Substitutions in a minibinder against a TIR domain-containing protein

The target was a TIR domain-containing protein, with this sequence: MGGGSGGSFFGGGGSYGGSDETDKLENIAREELQKPAPVERRKVFISFQHEDKQLVEFLRGQAKNENSKLDFIDMSLQVPFNSENAEYIRQGIRLRIKQCSVTTVMVTDKTHQSDWVNWEIRESIKLGKGVVVIDNRSNSSVPMPAAITENKSNVKVVPWKHKEIMDAVNEQAENR

The starting design was a 64-residue minibinder: NHDPSPFLKAEKEDGKWKAEAEVTQYNDDGSKKVVYAAKESGLTSSELDKFLEKLFSEADKAMQ

Folding the sequences together gives this model.
Amino acid sequence: MGGGSGGSFFGGGGSYGGSDETDKLENIAREELQKPAPVERRKVFISFQHEDKQLVEFLRGQAKNENSKLDFIDMSLQVPFNSENAEYIRQGIRLRIKQCSVTTVMVTDKTHQSDWVNWEIRESIKLGKGVVVIDNRSNSSVPMPAAITENKSNVKVVPWKHKEIMDAVNEQAENR
Amino acid sequence: NHDPSPFLKAEKEDGKWKAEAEVTQYNDDGSKKVVYAAKESGLTSSELDKFLEKLFSEADKAMQ
């Protein structure tokens, strides 16, 4: 279900006037060849601890309000990380990360304690995905998730500001 | 199309699983809608895996 035709709107596709049918057709063909490809909707996996679900809802709302070309994929969990079913859950999350070009991580004061978030970051990197960290900690003395500290060269850390997030997501998606 | 968000809560109680799941869709106008909800208790581990399979299936359907 990638971005499909919904994200393919072309602004200003009008033909240039020609004096006859041949000239008109040549102008239309030239314009189509020179048009940029439609902007596909970008799939982003959002990693967060369950307690931050409301913040992630605000993030979704901000992206919609700014008319961003983003499709969000996430999974919210209140399940033991080391349970007998955890590997099945990890497989489901892995498939969702694979559908995305970028993993975005909402980091607040307790996020470093989340085994699921740390695993999701490490898995994203193993799968060759870009990682954007939204730093929403109350201050810099609060620890980052260990997966971020271990992988500084693979992540881009930004404040919670829409432009900085979008710039980082686009940059990280290009590094595939 | 709407961004589906699956939720799973599961905990072991007296040797069996108690599980709760939802799939929420977020609409372009900022509203949200629960399009799948389920609760089960007394599940064995294999029954919980089937519960998860259903959750993932419903989440995938909601992306359509």

All structures and binding effects described here were predicted by computation, and none was measured.

The thing to know about Y26F is that it left the predicted interaction with the target about the same. Binder Tyr26, on the second strand, lay against target Glu57 and Arg60 and hydrogen-bonded to Glu57. Phenylalanine gave up the bond but kept the packing, which suggested that the ring mattered more than its hydroxyl. The starting design remained the baseline, the best design so far on which each mutant was built and against which it was judged.

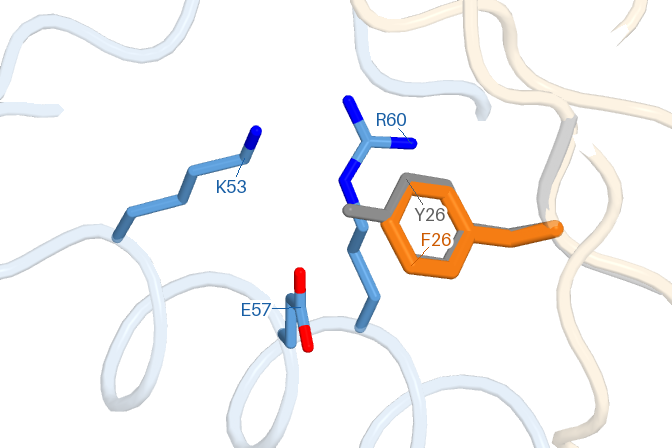
Y26F, with the old side chain in gray, the new one in orange, and target Lys53, Glu57 and Arg60 in blue. The close-ups each come from a single predicted structure, whose polar contacts are dashed; the text goes by what most predictions agree on, which may be fewer bonds.

Predicted affinity following L55V/Q64R turned out lower. Binder Leu55, in the helix, had only grazed target Met75, and the shorter valine made no lasting contact. Neither glutamine nor arginine at the binder's last position engaged the target steadily. These small differences did not explain the loss, and both substitutions were dropped.

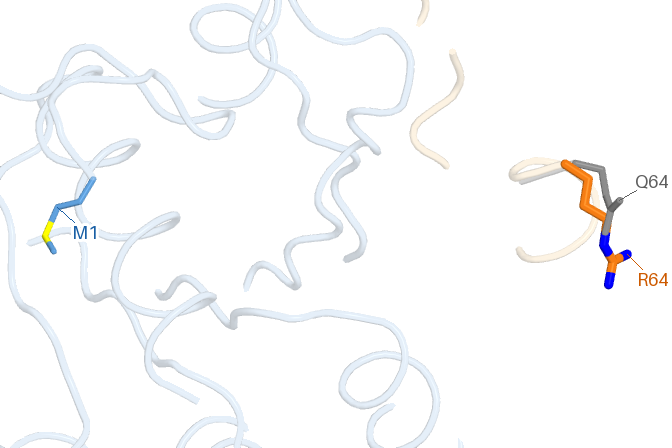
Q64R, shown with target Met1.

For the Y26R mutant, the result was a loss in modelled binding relative to the baseline. Arginine formed a salt bridge with target Glu57, but it lost the tyrosine's packing against target Arg60 and put a positive charge beside that residue. Repulsion and the missing ring probably outweighed the new ion pair, and the binder kept Tyr26.

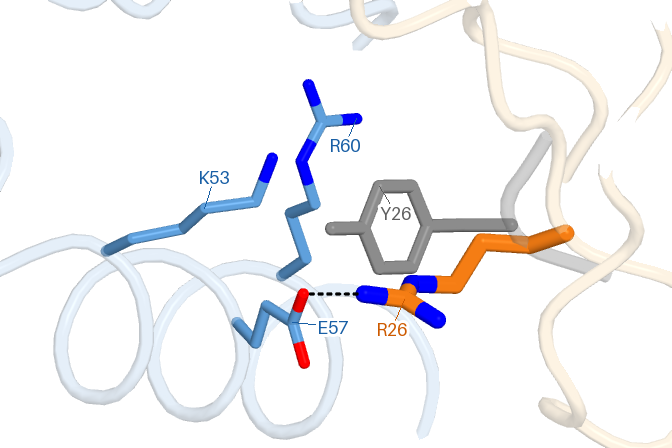
Y26R beside target Lys53, Glu57 and Arg60.

It would seem that D3E/P4V left predicted affinity higher. Binder Asp3, in the N-terminal loop, had formed a salt bridge with target Arg60, rested against Asp71 and Phe72, and hydrogen-bonded to the Phe72 backbone. The longer glutamate kept all of this, still near the like charge of Asp71, and also reached target Lys64, which lost its salt bridge to binder Asp28. Valine at binder position 4, like the proline, only brushed the target, while neighbouring Ser5 gained a hydrogen bond to target Lys53. Either the added reach or the removal of proline from the first strand could have helped. Both substitutions entered the new baseline.

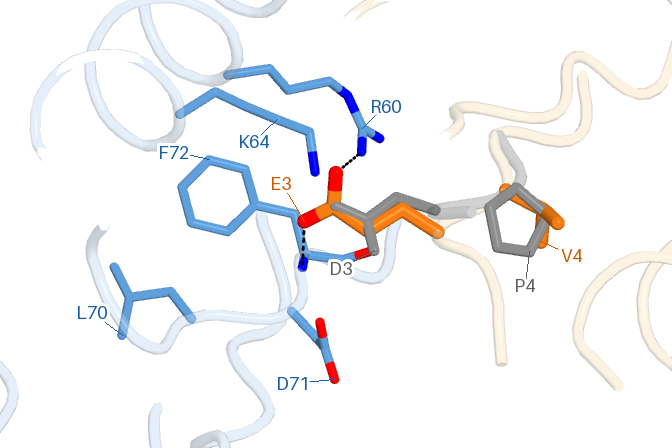
D3E/P4V with target Arg60, Lys64, Leu70, Asp71 and Phe72.

The point about F7Y is that it made little difference to the computed interaction. Binder Phe7, on the first strand, sat against target His50, Ser76 and Gln78. Tyrosine preserved those contacts and added a hydrogen bond to Gln78, perhaps worth no more than the bonds to water it would replace. It was not adopted.

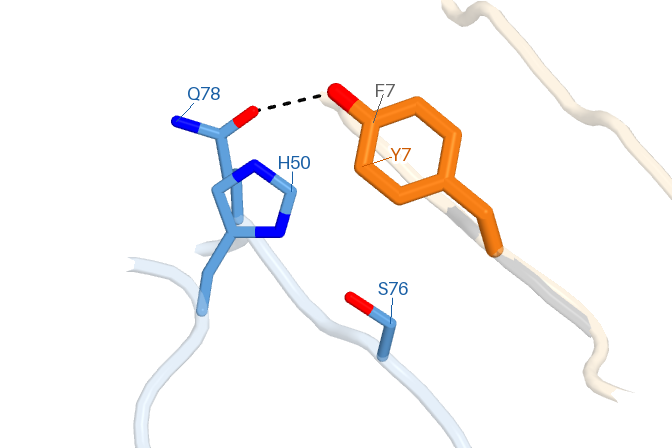
F7Y with target His50, Ser76 and Gln78.

Modelled affinity after Y26L came out lower. Leucine still touched target Arg60 but lost both the packing and the hydrogen bond with Glu57, and target Lys64 switched its salt bridge from binder Glu3 back to Asp28. Since phenylalanine had been tolerated, the likely shortfall was a flat ring broad enough to cover both Glu57 and Arg60. The baseline stayed as it was.

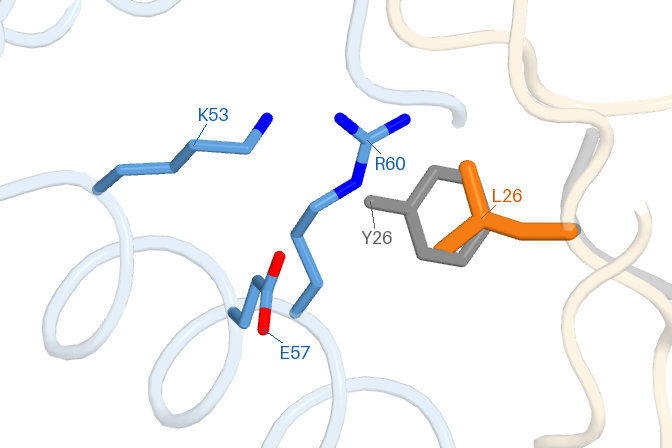
Y26L near target Lys53, Glu57 and Arg60.

When binding was computed for M63G, the result was parity with the baseline. Binder Met63, at the end of the helix, made only glancing contact with target Gln99, and glycine made no steady contact at all. The side chain apparently contributed little, although methionine was retained.

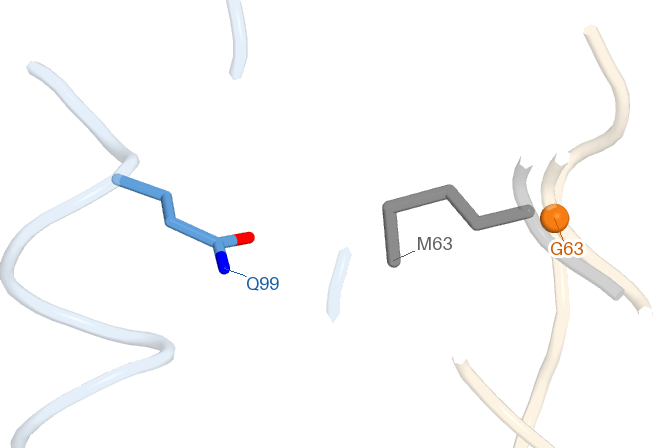
M63G, shown with target Gln99.

E53W appeared to leave predicted affinity where it was. Glu53 on the binder helix had leaned on target Tyr88, whereas tryptophan hardly met it. The larger aromatic surface did not produce closer packing, and the substitution was not carried forward.

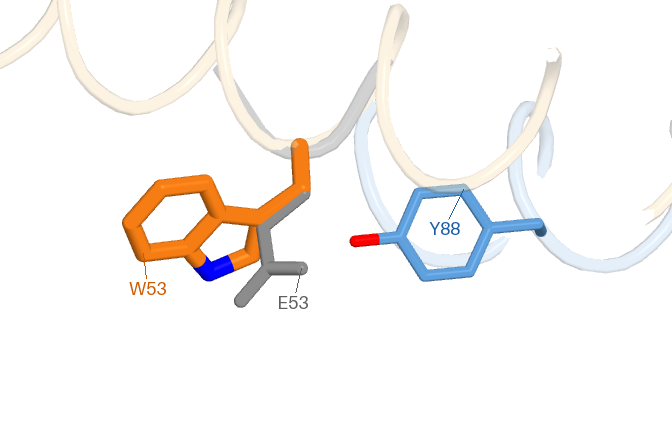
E53W next to target Tyr88.

The thing to know about L8Y/K12G is that it left the modelled interaction roughly unchanged. Binder Leu8, on the first strand, paired its backbone with target Ser76 and Gln78 and set its side chain among Met75, Leu77, Val79 and Ile89. Tyrosine kept all of this except the Met75 contact. Glycine removed the salt bridge from binder Lys12 to target Glu84. Binder Ala10 also lost its hold on target Gln78 and Val79, while binder Asp28 regained its bridge to target Lys64. The contacts did not show why the losses cost so little. Neither substitution was kept.

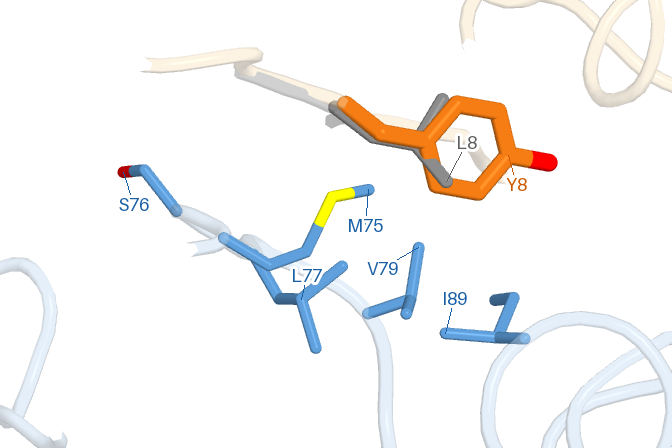
L8Y among target Met75, Ser76, Leu77, Val79 and Ile89.

Computed affinity following D28A turned out about the same. In this baseline, binder Asp28 sat in a loop at the fringe of target Lys64, and alanine was just as peripheral. With that lysine already paired to binder Glu3, the aspartate probably had little to add. The baseline did not change.

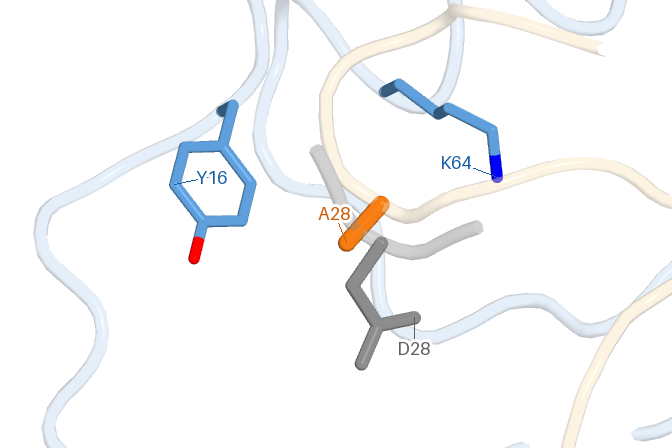
D28A with target Tyr16 and Lys64.

For E3Y, the result was a large loss in predicted binding relative to the baseline. Tyrosine packed against target Arg60 and hydrogen-bonded to it, but the salt bridges to Arg60 and Lys64 disappeared, as did the contacts with target Asp71 and Phe72. Binder Ser5 also lost its bond to target Lys53. The bulky ring seemed unable to occupy the polar site that glutamate had filled, and the mutant was discarded.

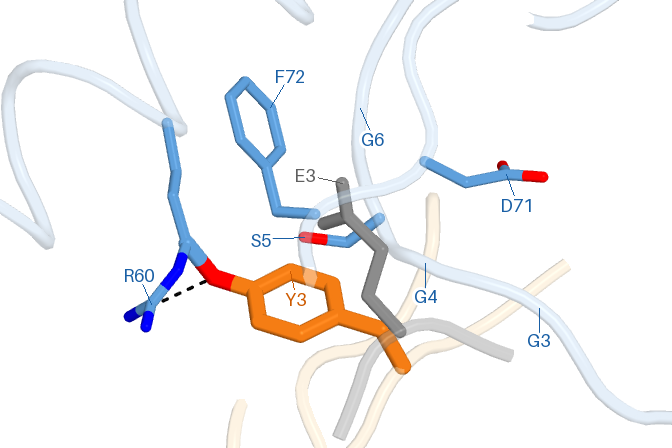
E3Y with target Arg60, Asp71, Phe72 and the target stretch from Gly3 to Gly6.

It would seem that P6S raised the expected affinity. Binder Pro6, in the first strand, had touched target Met75 and paired its backbone with Ser76. Serine kept both contacts and added a backbone hydrogen bond with target Asp74, while binder Val4 gained backbone bonds with target Phe72 and Asp74. Proline has no amide hydrogen to donate and restricts the backbone, so replacing it plausibly let the binder and target strands pair over a longer stretch. Some packing was lost, between binder Phe7 and target Ser76 and between binder Leu8 and target Met75. P6S joined D3E/P4V in the baseline.

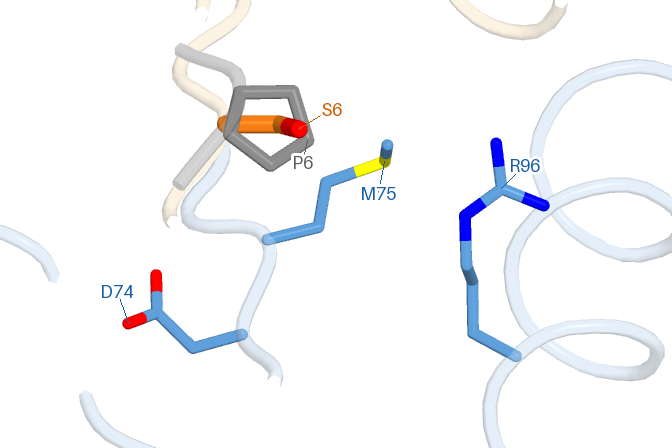
P6S with target Asp74, Met75 and Arg96.

The main point about E3Q is that it had little effect on the predicted interaction. Glutamine traded the salt bridges to target Arg60 and Lys64 for a hydrogen bond to Arg60, and kept the packing on Asp71 and Phe72 and the bond to the Phe72 backbone. It also removed the negative charge beside Asp71, which may have offset the lost bridges. Length and hydrogen bonding thus appeared to matter more here than charge. Binder Glu3 stayed.

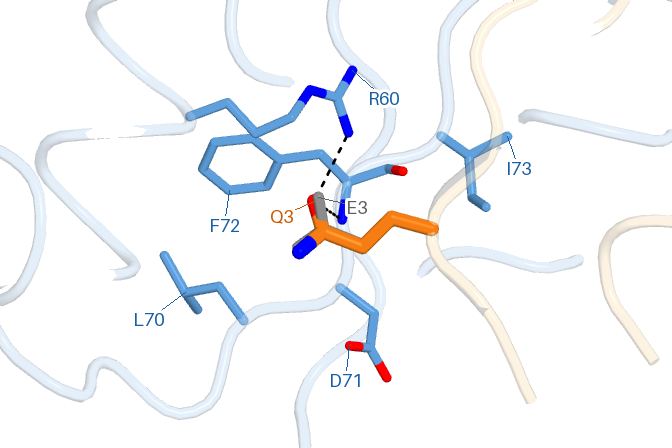
E3Q, with the old binder laid onto the new pose, beside target Arg60, Leu70, Asp71, Phe72 and Ile73.

Predicted affinity following E3D/Y26S turned out lower. Aspartate still formed salt bridges with target Arg60 and Lys64, though it no longer packed against Asp71. Serine at binder position 26 lost all the tyrosine's contacts with target Glu57 and Arg60 and only skimmed Lys64. A penalty for removing the ring would fit the earlier mutants, but the shorter acid could also have contributed. The pair was dropped.

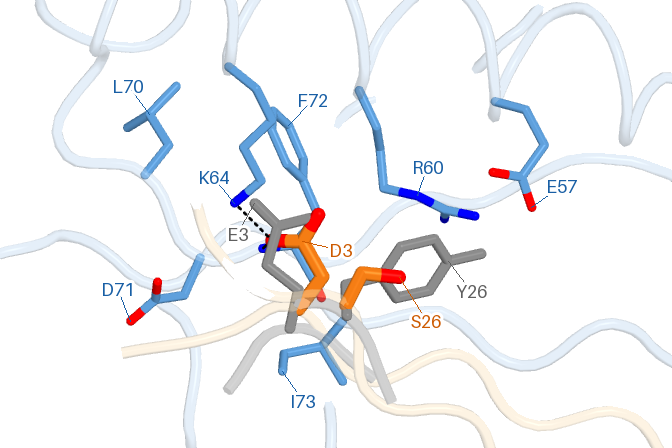
E3D/Y26S with target Glu57, Arg60, Lys64 and Leu70 through Ile73.

Binding was modelled for E3N/L52M, and the result was a loss against the baseline. Asparagine kept contact with target Asp71 and the Phe72 backbone but engaged neither Arg60 nor Lys64. Methionine on the binder helix lay against target Tyr88 and Ile89, as leucine had. Because the tolerated glutamine had still reached Arg60, the shorter amide was a plausible cause, although its effect was not isolated. Neither substitution was retained.

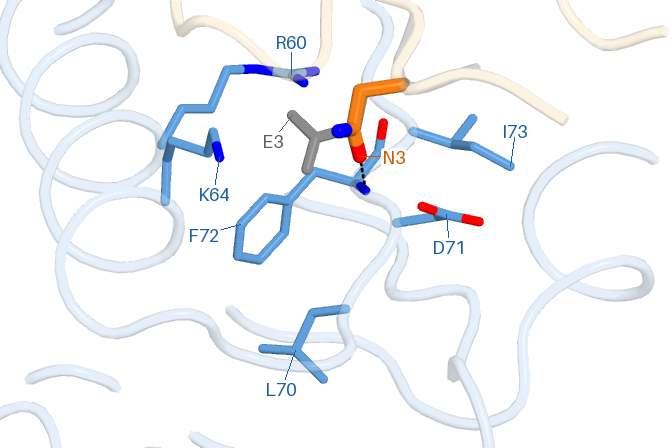
E3N with target Arg60, Lys64 and Leu70 through Ile73.

V4I/S31T seemed to leave computed affinity where it was. Isoleucine preserved the backbone bonds of binder Val4 and added packing against target Ile73, while binder Glu3 lost its bond to the target Phe72 backbone. Position 31, on the binder's third strand, had no stable contact with either side chain. The small gains and losses may have cancelled, and the baseline stood.

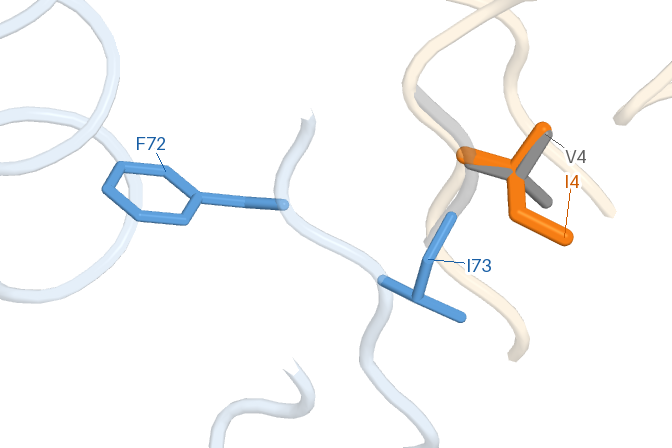
V4I beside target Phe72 and Ile73.

The thing to know about W17T/K32N is that it left the predicted interaction much as before. Binder Trp17, on the second strand, had covered target Pro80 and Ser83 and hydrogen-bonded to Asn85, and binder Lys32, on the third, had formed a salt bridge with target Glu57. Neither replacement held any steady contact. Either those interactions were dispensable, or new packing elsewhere compensated, such as binder Leu8 on target Met75 and binder Phe56 on target Ile89. The mutant was not carried forward.

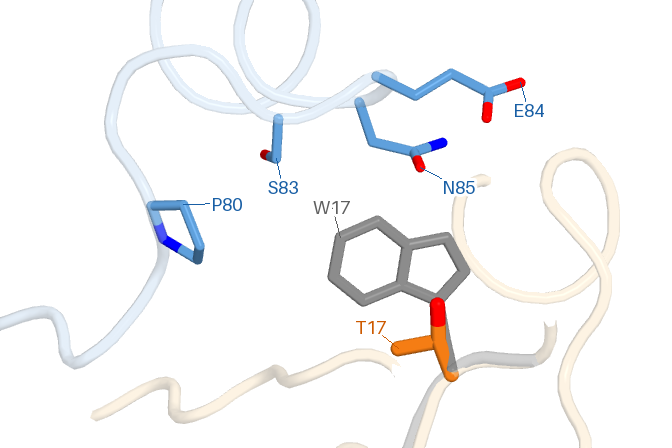
W17T with target Pro80, Ser83, Glu84 and Asn85.

Expected affinity following K32Q turned out essentially unchanged. Glutamine reduced the salt bridge with target Glu57 to a marginal contact. As a single substitution, it gave more direct evidence that this ion pair added little. The baseline kept Lys32.

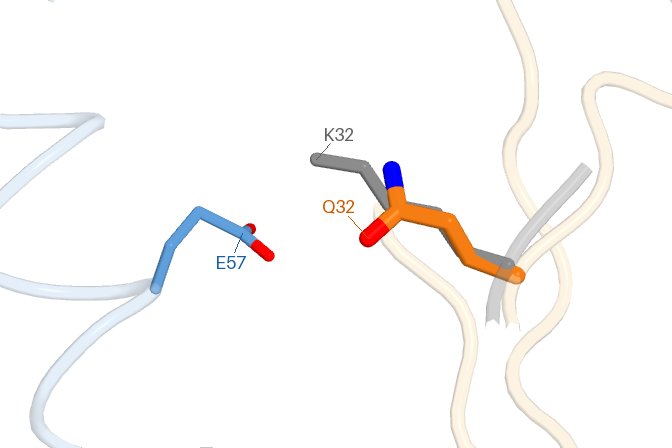
K32Q next to target Glu57.

The best design overall was D3E/P4V/P6S, which had a confidently modelled interface and was predicted to bind far better than the starting design. Its sequence was: NHEVSSFLKAEKEDGKWKAEAEVTQYNDDGSKKVVYAAKESGLTSSELDKFLEKLFSEADKAMQ

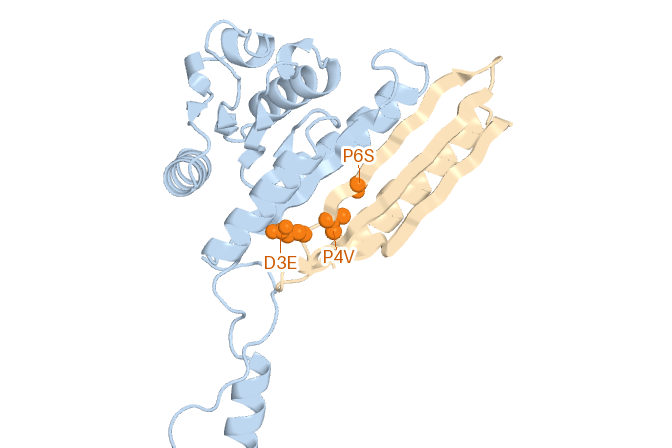
The whole final complex, with the target in pale blue, the binder in pale orange and the side chains that differ from the start as orange spheres.

The predictions favored a binder whose first strand, from Val4 to Ala10, paired its backbone with the target strand from Phe72 to Gln78. Both improvements removed a proline from this segment, although only P6S was tested alone. Valine or isoleucine suited binder position 4, serine suited position 6, and phenylalanine or tyrosine suited position 7. Binder Leu8 met target Leu77, Val79 and Ile89, while Leu52 and Phe56 on the binder helix packed around target Tyr88, but no single substitution established what these hydrophobic side chains were worth.

The clearest side-chain preferences lay around target Arg60. The predictions favored glutamate or glutamine at binder position 3, where a slender polar chain could reach both Arg60 and Phe72, and tyrosine or phenylalanine at position 26, lying across target Glu57 and Arg60. Binder positions 28, 32, 53 and 63 tolerated the changes tried, as did 12 and 17 within double mutants. The choices to avoid, by these predictions, were proline at position 6, a bulky ring at position 3, and arginine or leucine in place of the ring at position 26.